The target was a bacterial putative zinc ribbon domain-containing protein, with this sequence: MARKCVSCGMPLRMAADCPGGDMSKDYCVHCAKPDGAMKSYGEVHRGMSQFLMRTQGIDAEAAERMATKMMAGMPAWAKA

The starting binder was an antibody Fv: VH: QITLKESGPTLVKPTQTLTLTCTFSGFKGENFWTYKSWIRQPPGKALEWLASISWDDRKQYNPSLKSRLTVTKDTSKNQVVLTMTNMDPVDTATYYCARDLDHSFDYWGQGTLVTVSS VL: DIQMTQSPSSLSTSVGDRVTITCRASQDINDLLAWYQQKPGKAPKLLIYDADNLESGVASRFSGSGSGTDFTFTISSLQPEDVATYFCQQGYDYPLTFGQGTKLEIK

The two are predicted to dock like this:
């Protein structure tokens, strides 16, 4: 099984899935800032909410709740 | 339901620029990392991947055609646009829009035949 | 670029027969191989992803196997509606590439 992005769950299968082609990273290109560091919770949450609004046709409040639920299941955002 | 549909000209003269639009809808349960892709198929020949774009504007191009290709999106219209410059008769093909999920293509548009001739 | 070579180029067989098509990658692609069915004038339809996973809604007579460089697609009992061209595709590295296809006909 492929490793998964700790932030969003994307399978990390090829170098292009990881920031800068660095397969030692455990997060994907979509969860990386331009400098290659992982995005903050707020940045990922905002991006995921915008994605959900556009693809699911739901309002911002519903998209934000859905993003919170999806992220709570991810290793990077789960409570210790 | 999930749909993709290609639109644009069906006849183009050599050296002209081709612009194709993919309109998509109904992507329930779409993953954050999916791409919309352009793939072409010359009559009787193999499929050739051209370009992909994600919702967060990450792009990938077939390196053999990269100088001629631009992929963009219009999120307000659920559209992805392919531009291909300097068209030649060898570019005659059916052009498809497809969803790229985990590097395979699980939903396809019906395709549009583009003929390049003088 | 990763080249995908299918064998045979065409195949003619009888309803009820077992059909086997092979795909070879020019380098190790793990299990990142998909199989598609394409009927004349139609878009390809995904049948199998990651070498051996059947796509939802696809008939159970279709199966796939293999890893590394050598992959096999099987129809356990050919049906009349299975007349089509079949393609493999690797998802291991860009550019994403397809096999040249295998045209399947019924005798």
């Amino acid at each position: 099984m492929a490793r998964k992005c700790v932030s969003c769950g994307m399978p990390l299968r090829m170098a292009a899935d990881c920031p800068g082609g660095d397969m030692s990273k455990d997060y994907c290109v979509h969860c990386a800032k331009p400098d290659g560091a992982m995005k903050s919770y707020g940045e990922v949450h905002r991006g995921m909410s915008q994605f959900l609004m556009r693809t699911q046709g739901i309002d911002a409040e519903a998209a934000e709740r859905m993003a919170t639920k999806m992220m709570a299941g991810m290793p990077a955002w789960a409570k210790a | 339901q999930i749909t993709l549909k290609e639109s644009g000209p069906t006849l183009v003269k050599p050296t002209q620029t081709l612009t194709l639009t993919c309109t998509f809808s109904g992507f329930k349960g779409e993953n954050f990392w999916t791409y919309k892709s352009w793939i072409r198929q010359p009559p009787g020949k193999a499929l050739e991947w051209l370009a992909s774009i994600s919702w967060d504007d990450r792009k990938q191009y077939n390196p053999s055609l990269k100088s001629r290709l631009t992929v963009t999106k219009d999120t307000s219209k659920n559209q992805v646009v392919l531009t291909m410059t300097n068209m030649d008769p060898v570019d005659t093909a059916t052009y498809y829009c497809a969803r790229d999920l985990d590097h395979s293509f699980d939903y396809w548009g019906q395709g549009t035949l583009v003929t390049v001739s003088s | 670029d990763i080249q995908m070579t299918q064998s045979p180029s065409s195949l003619s067989t009888s309803v009820g027969d077992r059909v086997t098509i092979t795909c070879r990658a020019s380098q190790d692609i793990n299990d990142l191989l998909a199989w598609y069915q394409q009927k004349p004038g139609k878009a390809p339809k995904l049948l199998i992803y990651d070498a051996d996973n059947l796509e939802s809604g696809v008939a159970s007579r279709f199966s796939g196997s293999g890893s590394g460089t050598d992959f096999t697609f099987t129809i356990s009992s050919l049906q009349p509606e299975d007349v089509a061209t079949y393609f493999c595709q690797q998802g291991y590295d860009y550019p994403l590439t397809f096999g040249q296809g295998t045209k399947l006909e019924i005798k």

Binder residues are marked HC (heavy chain) or LC (light chain), and unmarked residues belong to the target. Numbering is sequential along each chain rather than by an antibody scheme. All structures and outcomes described here were computed, not measured.

The site combined loops and helices. In the starting model, HC F32, HC W33 and HC W55 covered a largely nonpolar surface that included the C8 to P11 loop and helical residues G47, M48 and F51. Alongside, HC Y35, HC D56 and HC R58 gathered around H30. HC H103 and the light chain met the more polar stretch from R13 to D17. This design was the first reference, and a variant replaced the reference only if it ranked higher.

Trial 1 combined HC K28L/LC Y92D. Both original residues lay at the rim, HC K28 in CDR-H1 grazing Q56 and LC Y92 in CDR-L3 grazing M14. After these edits, the predicted affinity was lower. The variant could not be placed reliably on the target, so its contacts offered no explanation, and neither edit could be singled out.

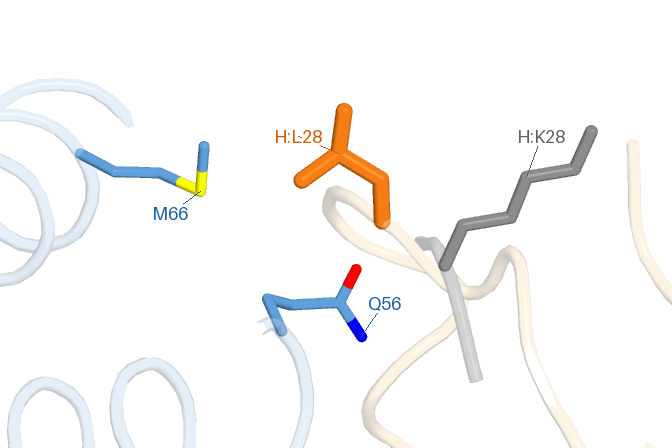
HC K28L is shown near Q56 and M66, with the old side chain in gray, the new one in orange and target residues in blue. Dashes in these pictures mark polar contacts in a single prediction; the text follows the consensus of the predictions, so the two can differ.

Trial 2 made LC Y94T in CDR-L3, where the tyrosine rested against M14 and A16. In essence, the edit pushed predicted binding downward. No dependable model of the complex emerged, but threonine was probably too short to cover these nonpolar side chains as the ring had.

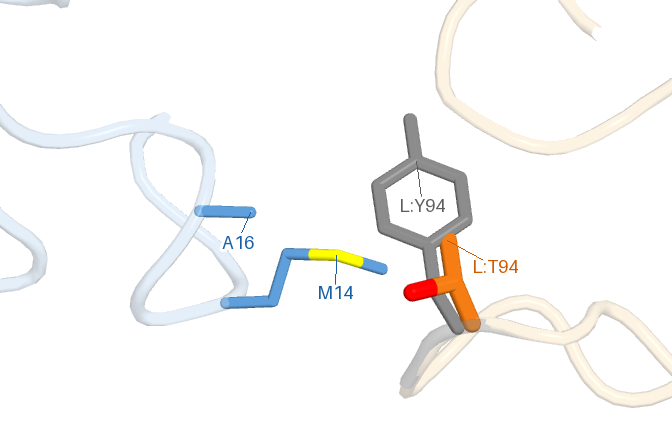
LC Y94T is laid onto the earlier design's pose beside M14 and A16.

Trial 3 introduced HC Y35G/LC Y92P, replacing a CDR-H1 tyrosine that leaned on H30 and the rim tyrosine near M14. The prediction was that this variant might well bind less tightly than the reference. Its placement was uncertain. Glycine would leave H30 less covered and proline could distort CDR-L3, and either might have accounted for the loss.

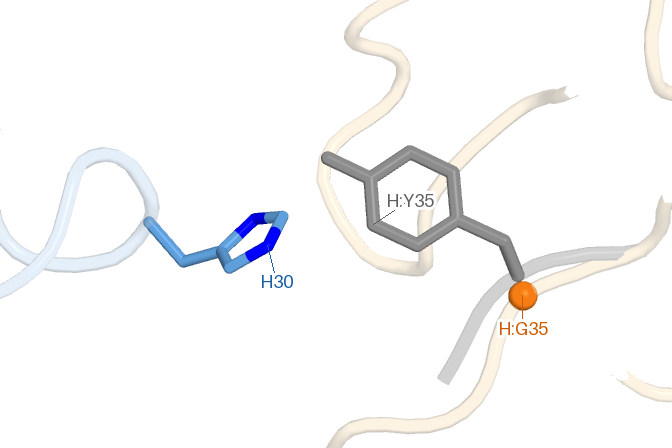
HC Y35G is laid onto the earlier design's pose beside H30.

Trial 4 made HC F32W in CDR-H1, where the phenylalanine sat among C8, H30, M48 and F51. After this edit, the computed affinity was far higher. Tryptophan kept those partners and also reached C31, V44 and G47. Elsewhere, HC F27 met T55, HC W55 met R54 and HC T75 gained a backbone hydrogen bond with R54, while HC H103 lost touch with R13. The larger indole probably filled a hollow between loops and helix that the phenyl ring had only partly occupied. HC F32W was carried forward.

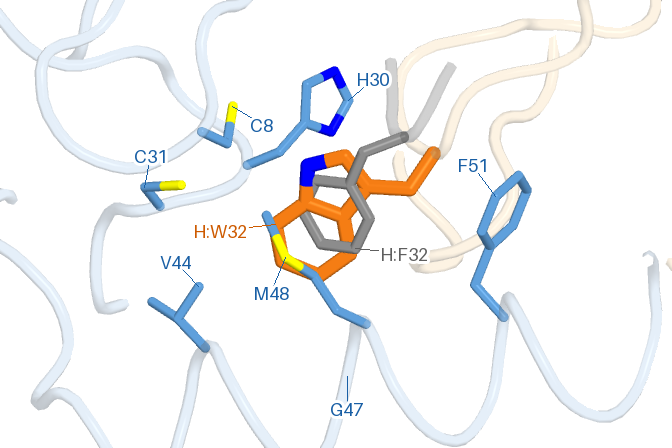
HC F32W is shown among C8, H30, C31, V44, G47, M48 and F51.

Trial 5 tested HC Q60Y, at a CDR-H2 glutamine with no lasting target contact. The edit left predicted binding essentially where it was. The tyrosine lay against A16 and hydrogen-bonded to its backbone, and HC Y35 gained a hydrogen bond to H30. The cost of taking these polar groups out of water may have offset the new bonds. The reference stood.

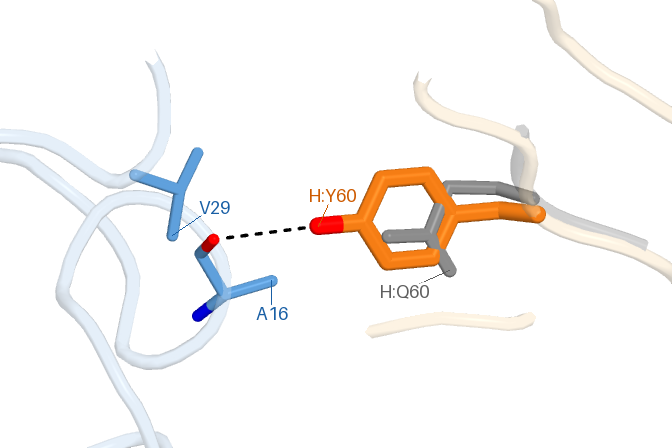
HC Q60Y is shown with A16 and V29.

Trial 6 made HC D56Q in CDR-H2, replacing an aspartate that both touched and hydrogen-bonded to H30. Taken alone, this variant was expected to bind about as tightly as the reference. Glutamine stayed against H30 without the hydrogen bond, suggesting that the bond contributed little on balance. The edit was not kept.

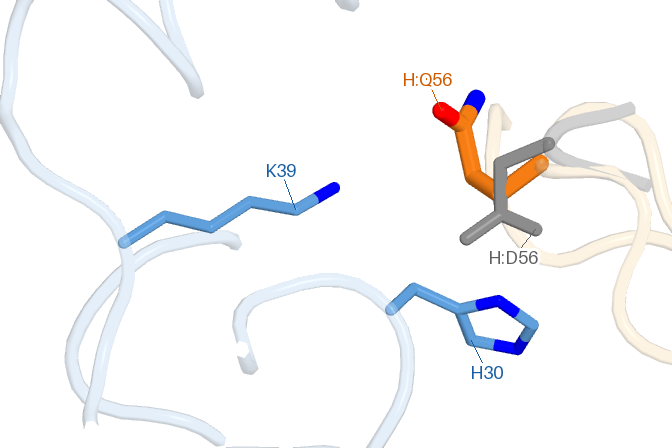
HC D56Q is shown with H30 and K39.

Trial 7 combined HC Q60Y/HC S104R, the latter in CDR-H3. Neither original residue had a steady hold on the target. After the pair of edits, the predicted affinity was higher. HC Y60 again engaged A16 and its backbone, and HC Y35 again bonded to H30. HC R104, however, put a positive charge near the likewise positive R13, while a salt bridge from HC D102 to R13 and the backbone bond between HC T75 and R54 disappeared. Since HC Q60Y alone had been neutral, the arginine appeared to help in its company, although the contacts did not explain how. Both edits entered the reference.

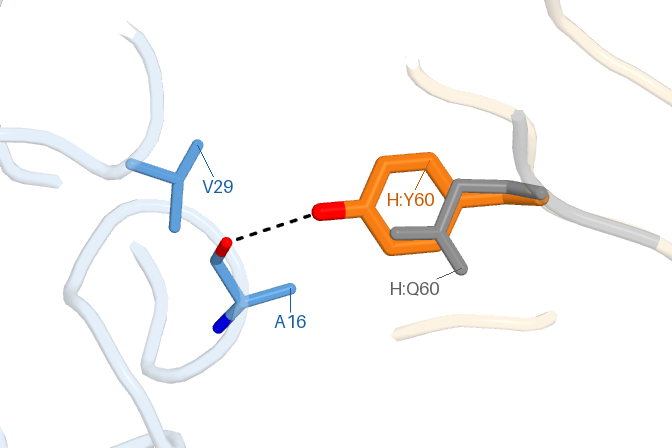
HC Q60Y is shown beside A16 and V29.

Trial 8 introduced HC W33S/HC R58Q. The CDR-H1 tryptophan spanned C8, G9, M10, P11 and H30, and the CDR-H2 arginine ran along V29 and H30. Together, the edits pushed modelled binding downward. Serine retained only M10 and H30, glutamine kept the arginine's partners, and HC E30 parted from F51. Uncovering the C8 to P11 loop seemed the likelier cause, though the edits were not tested separately.

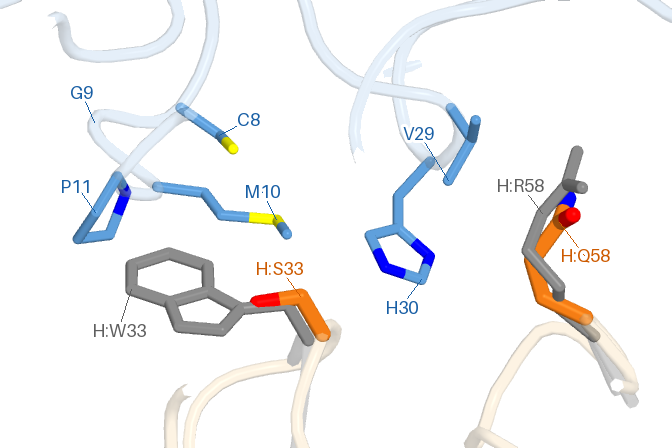
HC W33S/HC R58Q is shown with the C8 to P11 loop, V29 and H30.

Trial 9 made LC Y94W, enlarging the ring that lay over M14 and A16. On its own, this variant was predicted to bind less tightly than the reference. Tryptophan lost M14 and only brushed A16, and HC Y60 lost both its contact and its hydrogen bond with A16. The indole apparently fitted poorly where the two tyrosines had met the target together. With the threonine result, this pointed to a position that suited a side chain of tyrosine's size.

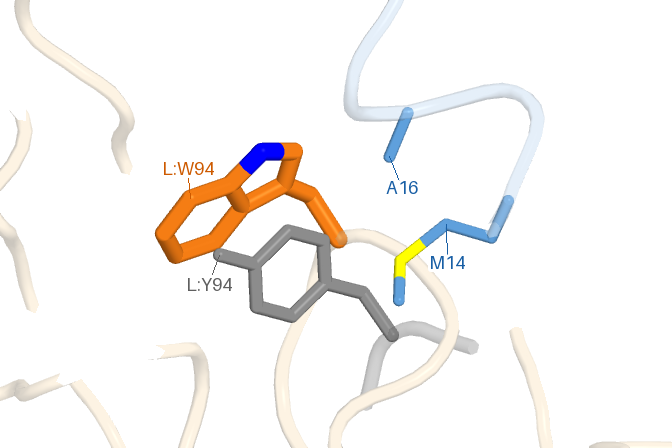
LC Y94W is shown with M14 and A16.

Trial 10 tested HC F27Y, adding a hydroxyl to a CDR-H1 ring that rested on T55. After the edit, the computed affinity was about the same. Tyrosine kept that contact, and HC H103 regained R13. The hydroxyl found no bonding partner on the target, which probably explained the indifference. The reference retained phenylalanine.

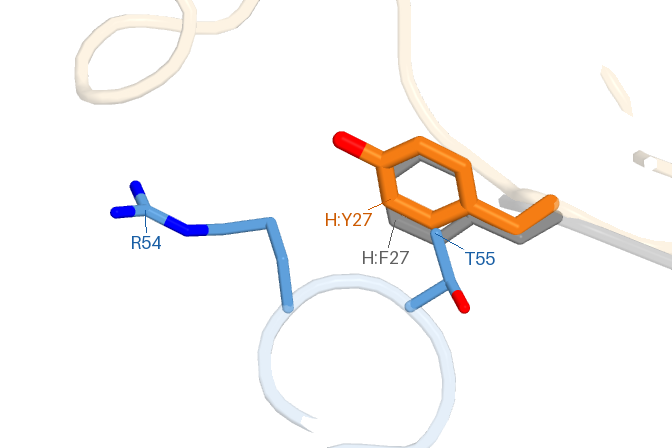
HC F27Y is shown with R54 and T55.

Trial 11 combined HC W33L/LC Y94L, replacing the tryptophan over the C8 to P11 loop and H30, and the tyrosine over M14 and A16. These edits drove predicted binding sharply downward. No reliable binding geometry was obtained, and the loss could not be apportioned. In keeping with earlier edits at both positions, nonpolar character alone seemed a poor substitute for the shape of the original rings.

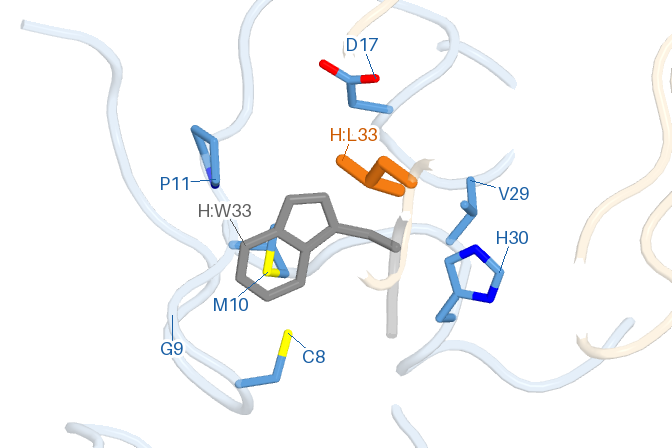
HC W33L is shown with the C8 to P11 loop, D17, V29 and H30.

Trial 12 introduced HC F27Y/HC H103L. The phenylalanine touched T55, while the CDR-H3 histidine lay against M14 and hydrogen-bonded to D17. This variant was expected to bind far less tightly than the reference. The contacts with T55 and M14 survived, but the bond to D17 was gone and HC Y35 no longer nestled against H30. Because HC F27Y alone had been neutral, HC H103L was the probable cause, perhaps by leaving the D17 carboxylate beside a side chain unable to donate a hydrogen bond.

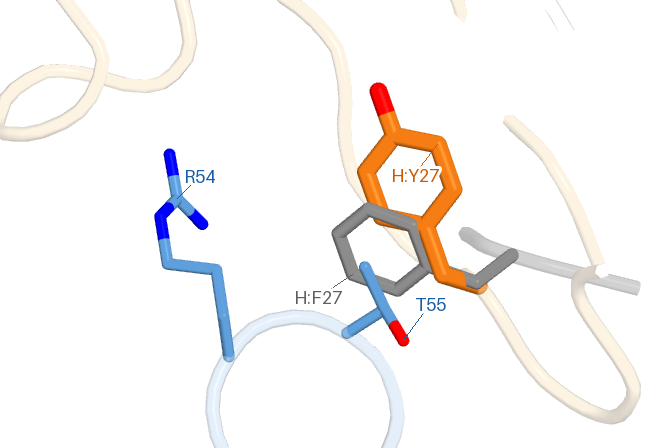
HC F27Y is shown beside R54 and T55.

Trial 13 made HC S54Q/HC Y60K in CDR-H2. The serine only skimmed H30, whereas the tyrosine held A16 through packing and a backbone hydrogen bond. After these edits, the modelled affinity was lower. Lysine scarcely reached A16. Glutamine formed a hydrogen bond to H30, but HC Y35 and HC D56 lost theirs, and added contacts with Q56 and R13 elsewhere did not compensate. Competition around H30, the weaker hold on A16, or both may have been responsible.

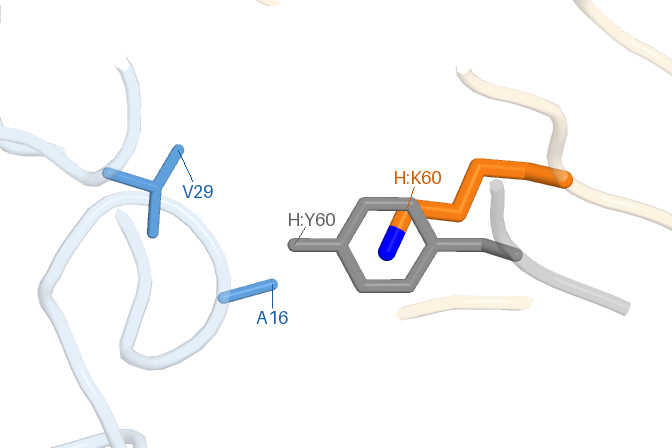
HC Y60K is shown with A16 and V29.

Trial 14 combined HC D56Y/LC D50E, altering the aspartate bonded to H30 and the CDR-L2 aspartate salt-bridged to R13. Overall, the pair pushed computed binding steeply downward. Glutamate preserved the salt bridge. Tyrosine touched H30 without bonding to it and reached G47, where it hydrogen-bonded to the backbone. HC T75 and HC N78 gained bonds to R54, yet HC W32 and HC W33 both lost H30. As glutamine had been tolerated in place of HC D56, crowding by the bulky ring was a more plausible cause than the missing H30 bond, although LC D50E could not be excluded.

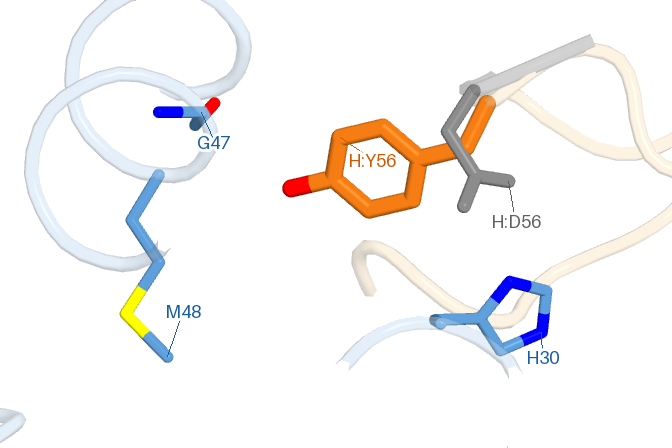
HC D56Y is shown with H30, G47 and M48.

Trial 15 tested LC Y92F, removing the hydroxyl from the tyrosine that grazed M14. Taken alone, the variant was predicted to bind about as tightly as the reference. Phenylalanine made the same glancing contact, and HC H103 picked up R13. The hydroxyl seemed dispensable at this rim position, and the edit was not adopted.

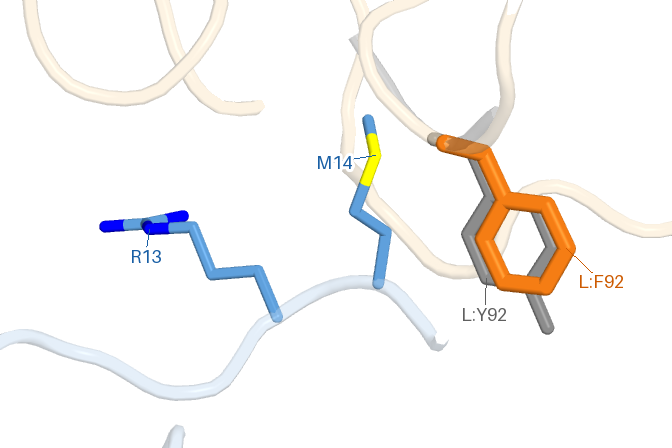
LC Y92F is shown with R13 and M14.

Trial 16 introduced HC W32M/HC W55P. The first tryptophan filled the hollow between loops and helix, and the second, in CDR-H2, lay on F51 and R54. After these edits, the predicted affinity was far lower. The binder shifted on the target. Methionine kept M48 and F51 but exchanged its other partners for L52 and M70, while proline touched only F51. HC E30 lost F51, HC W33 lost H30, and HC Y60 lost its bond to A16. Removing both indoles probably deprived the interface of its anchorage, though the share of each edit was unknown.

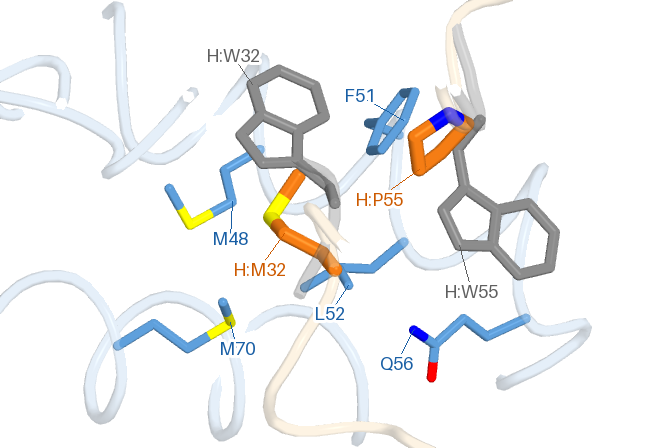
HC W32M/HC W55P is shown with M48, F51, L52, Q56 and M70, with the old binder laid onto the new pose.

Trial 17 made HC W55M, changing only the tryptophan on F51 and R54. In short, the edit moved predicted binding downward. Methionine reached the same residues, so the identity of the partners did not explain the loss. A flexible chain may have matched a phenyl ring and an arginine less well than a broad aromatic face did.

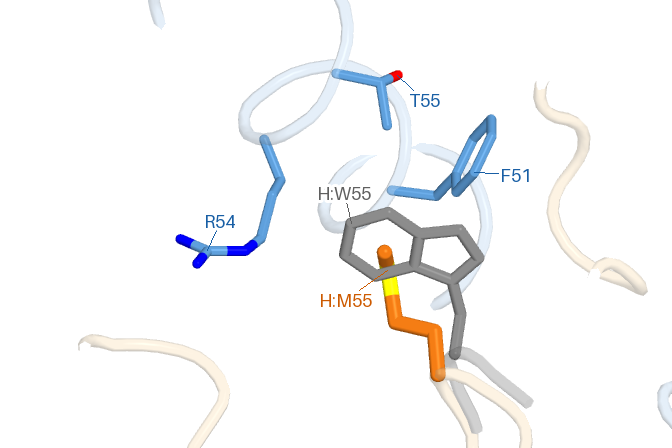
HC W55M is shown with F51, R54 and T55.

Trial 18 tested HC R58H, at the arginine lying along V29 and H30. By itself, this variant was expected to bind more tightly than the reference. Histidine kept both contacts and formed a hydrogen bond to the V29 backbone, which arginine had made in the starting design but no longer made in the reference. The compact ring may have held its donor in place more readily than the long, flexible arginine. HC R58H was kept.

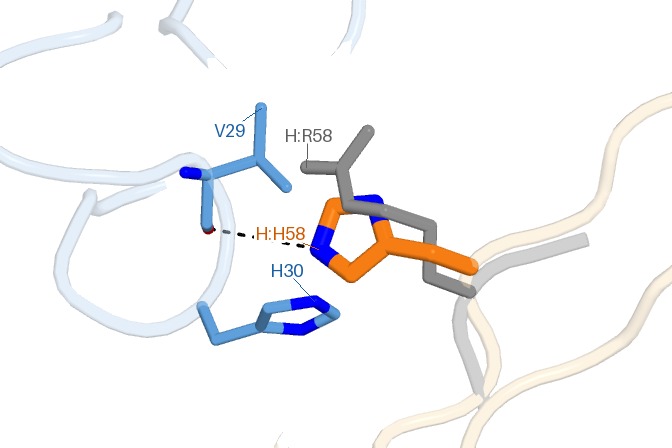
HC R58H is shown with V29 and H30.

The best design overall carried HC F32W/HC R58H/HC Q60Y/HC S104R. Its interface was modelled with confidence, and its predicted binding was far stronger than that of the start. Its sequence was: VH: QITLKESGPTLVKPTQTLTLTCTFSGFKGENWWTYKSWIRQPPGKALEWLASISWDDHKYYNPSLKSRLTVTKDTSKNQVVLTMTNMDPVDTATYYCARDLDHRFDYWGQGTLVTVSS VL: DIQMTQSPSSLSTSVGDRVTITCRASQDINDLLAWYQQKPGKAPKLLIYDADNLESGVASRFSGSGSGTDFTFTISSLQPEDVATYFCQQGYDYPLTFGQGTKLEIK

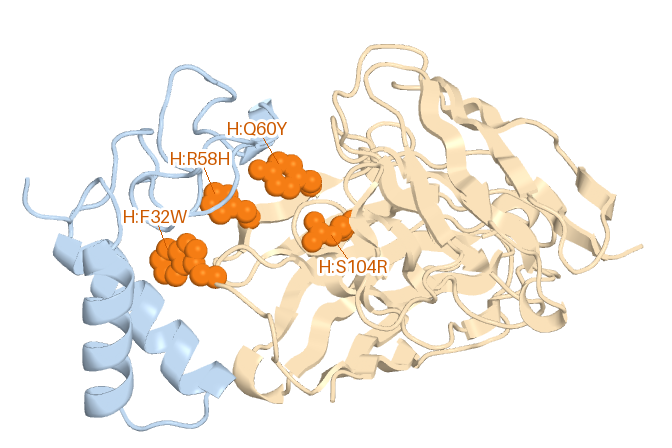
The whole final complex is shown with the target in pale blue, the binder in pale orange and the side chains that differ from the start as orange spheres.

Against this target, the predictions favored a core of broad aromatic side chains: HC W32 in the hollow between loops and helix, HC W33 across the C8 to P11 loop, and HC W55 on F51 and R54. Around that core, they favored rings that could both pack and hydrogen-bond, with HC H103 at D17 and HC H58 at the V29 backbone. HC Y35 at H30 fitted the same pattern, although it was changed only alongside another edit, and HC Y60 at A16 brought a gain only together with HC R104. In the light chain, LC Y94 suited M14 and A16 best among the residues tried, and LC D50 supplied a salt bridge to R13 whose worth was never isolated.

Conservative edits at HC F27, HC D56 and LC Y92 made little computed difference. The predictions argued against shrinking the core tryptophans, resizing LC Y94 or leaving D17 without its hydrogen-bond partner. Less certainly, they also disfavored larger side chains near H30 that gained contacts of their own while neighboring residues lost theirs.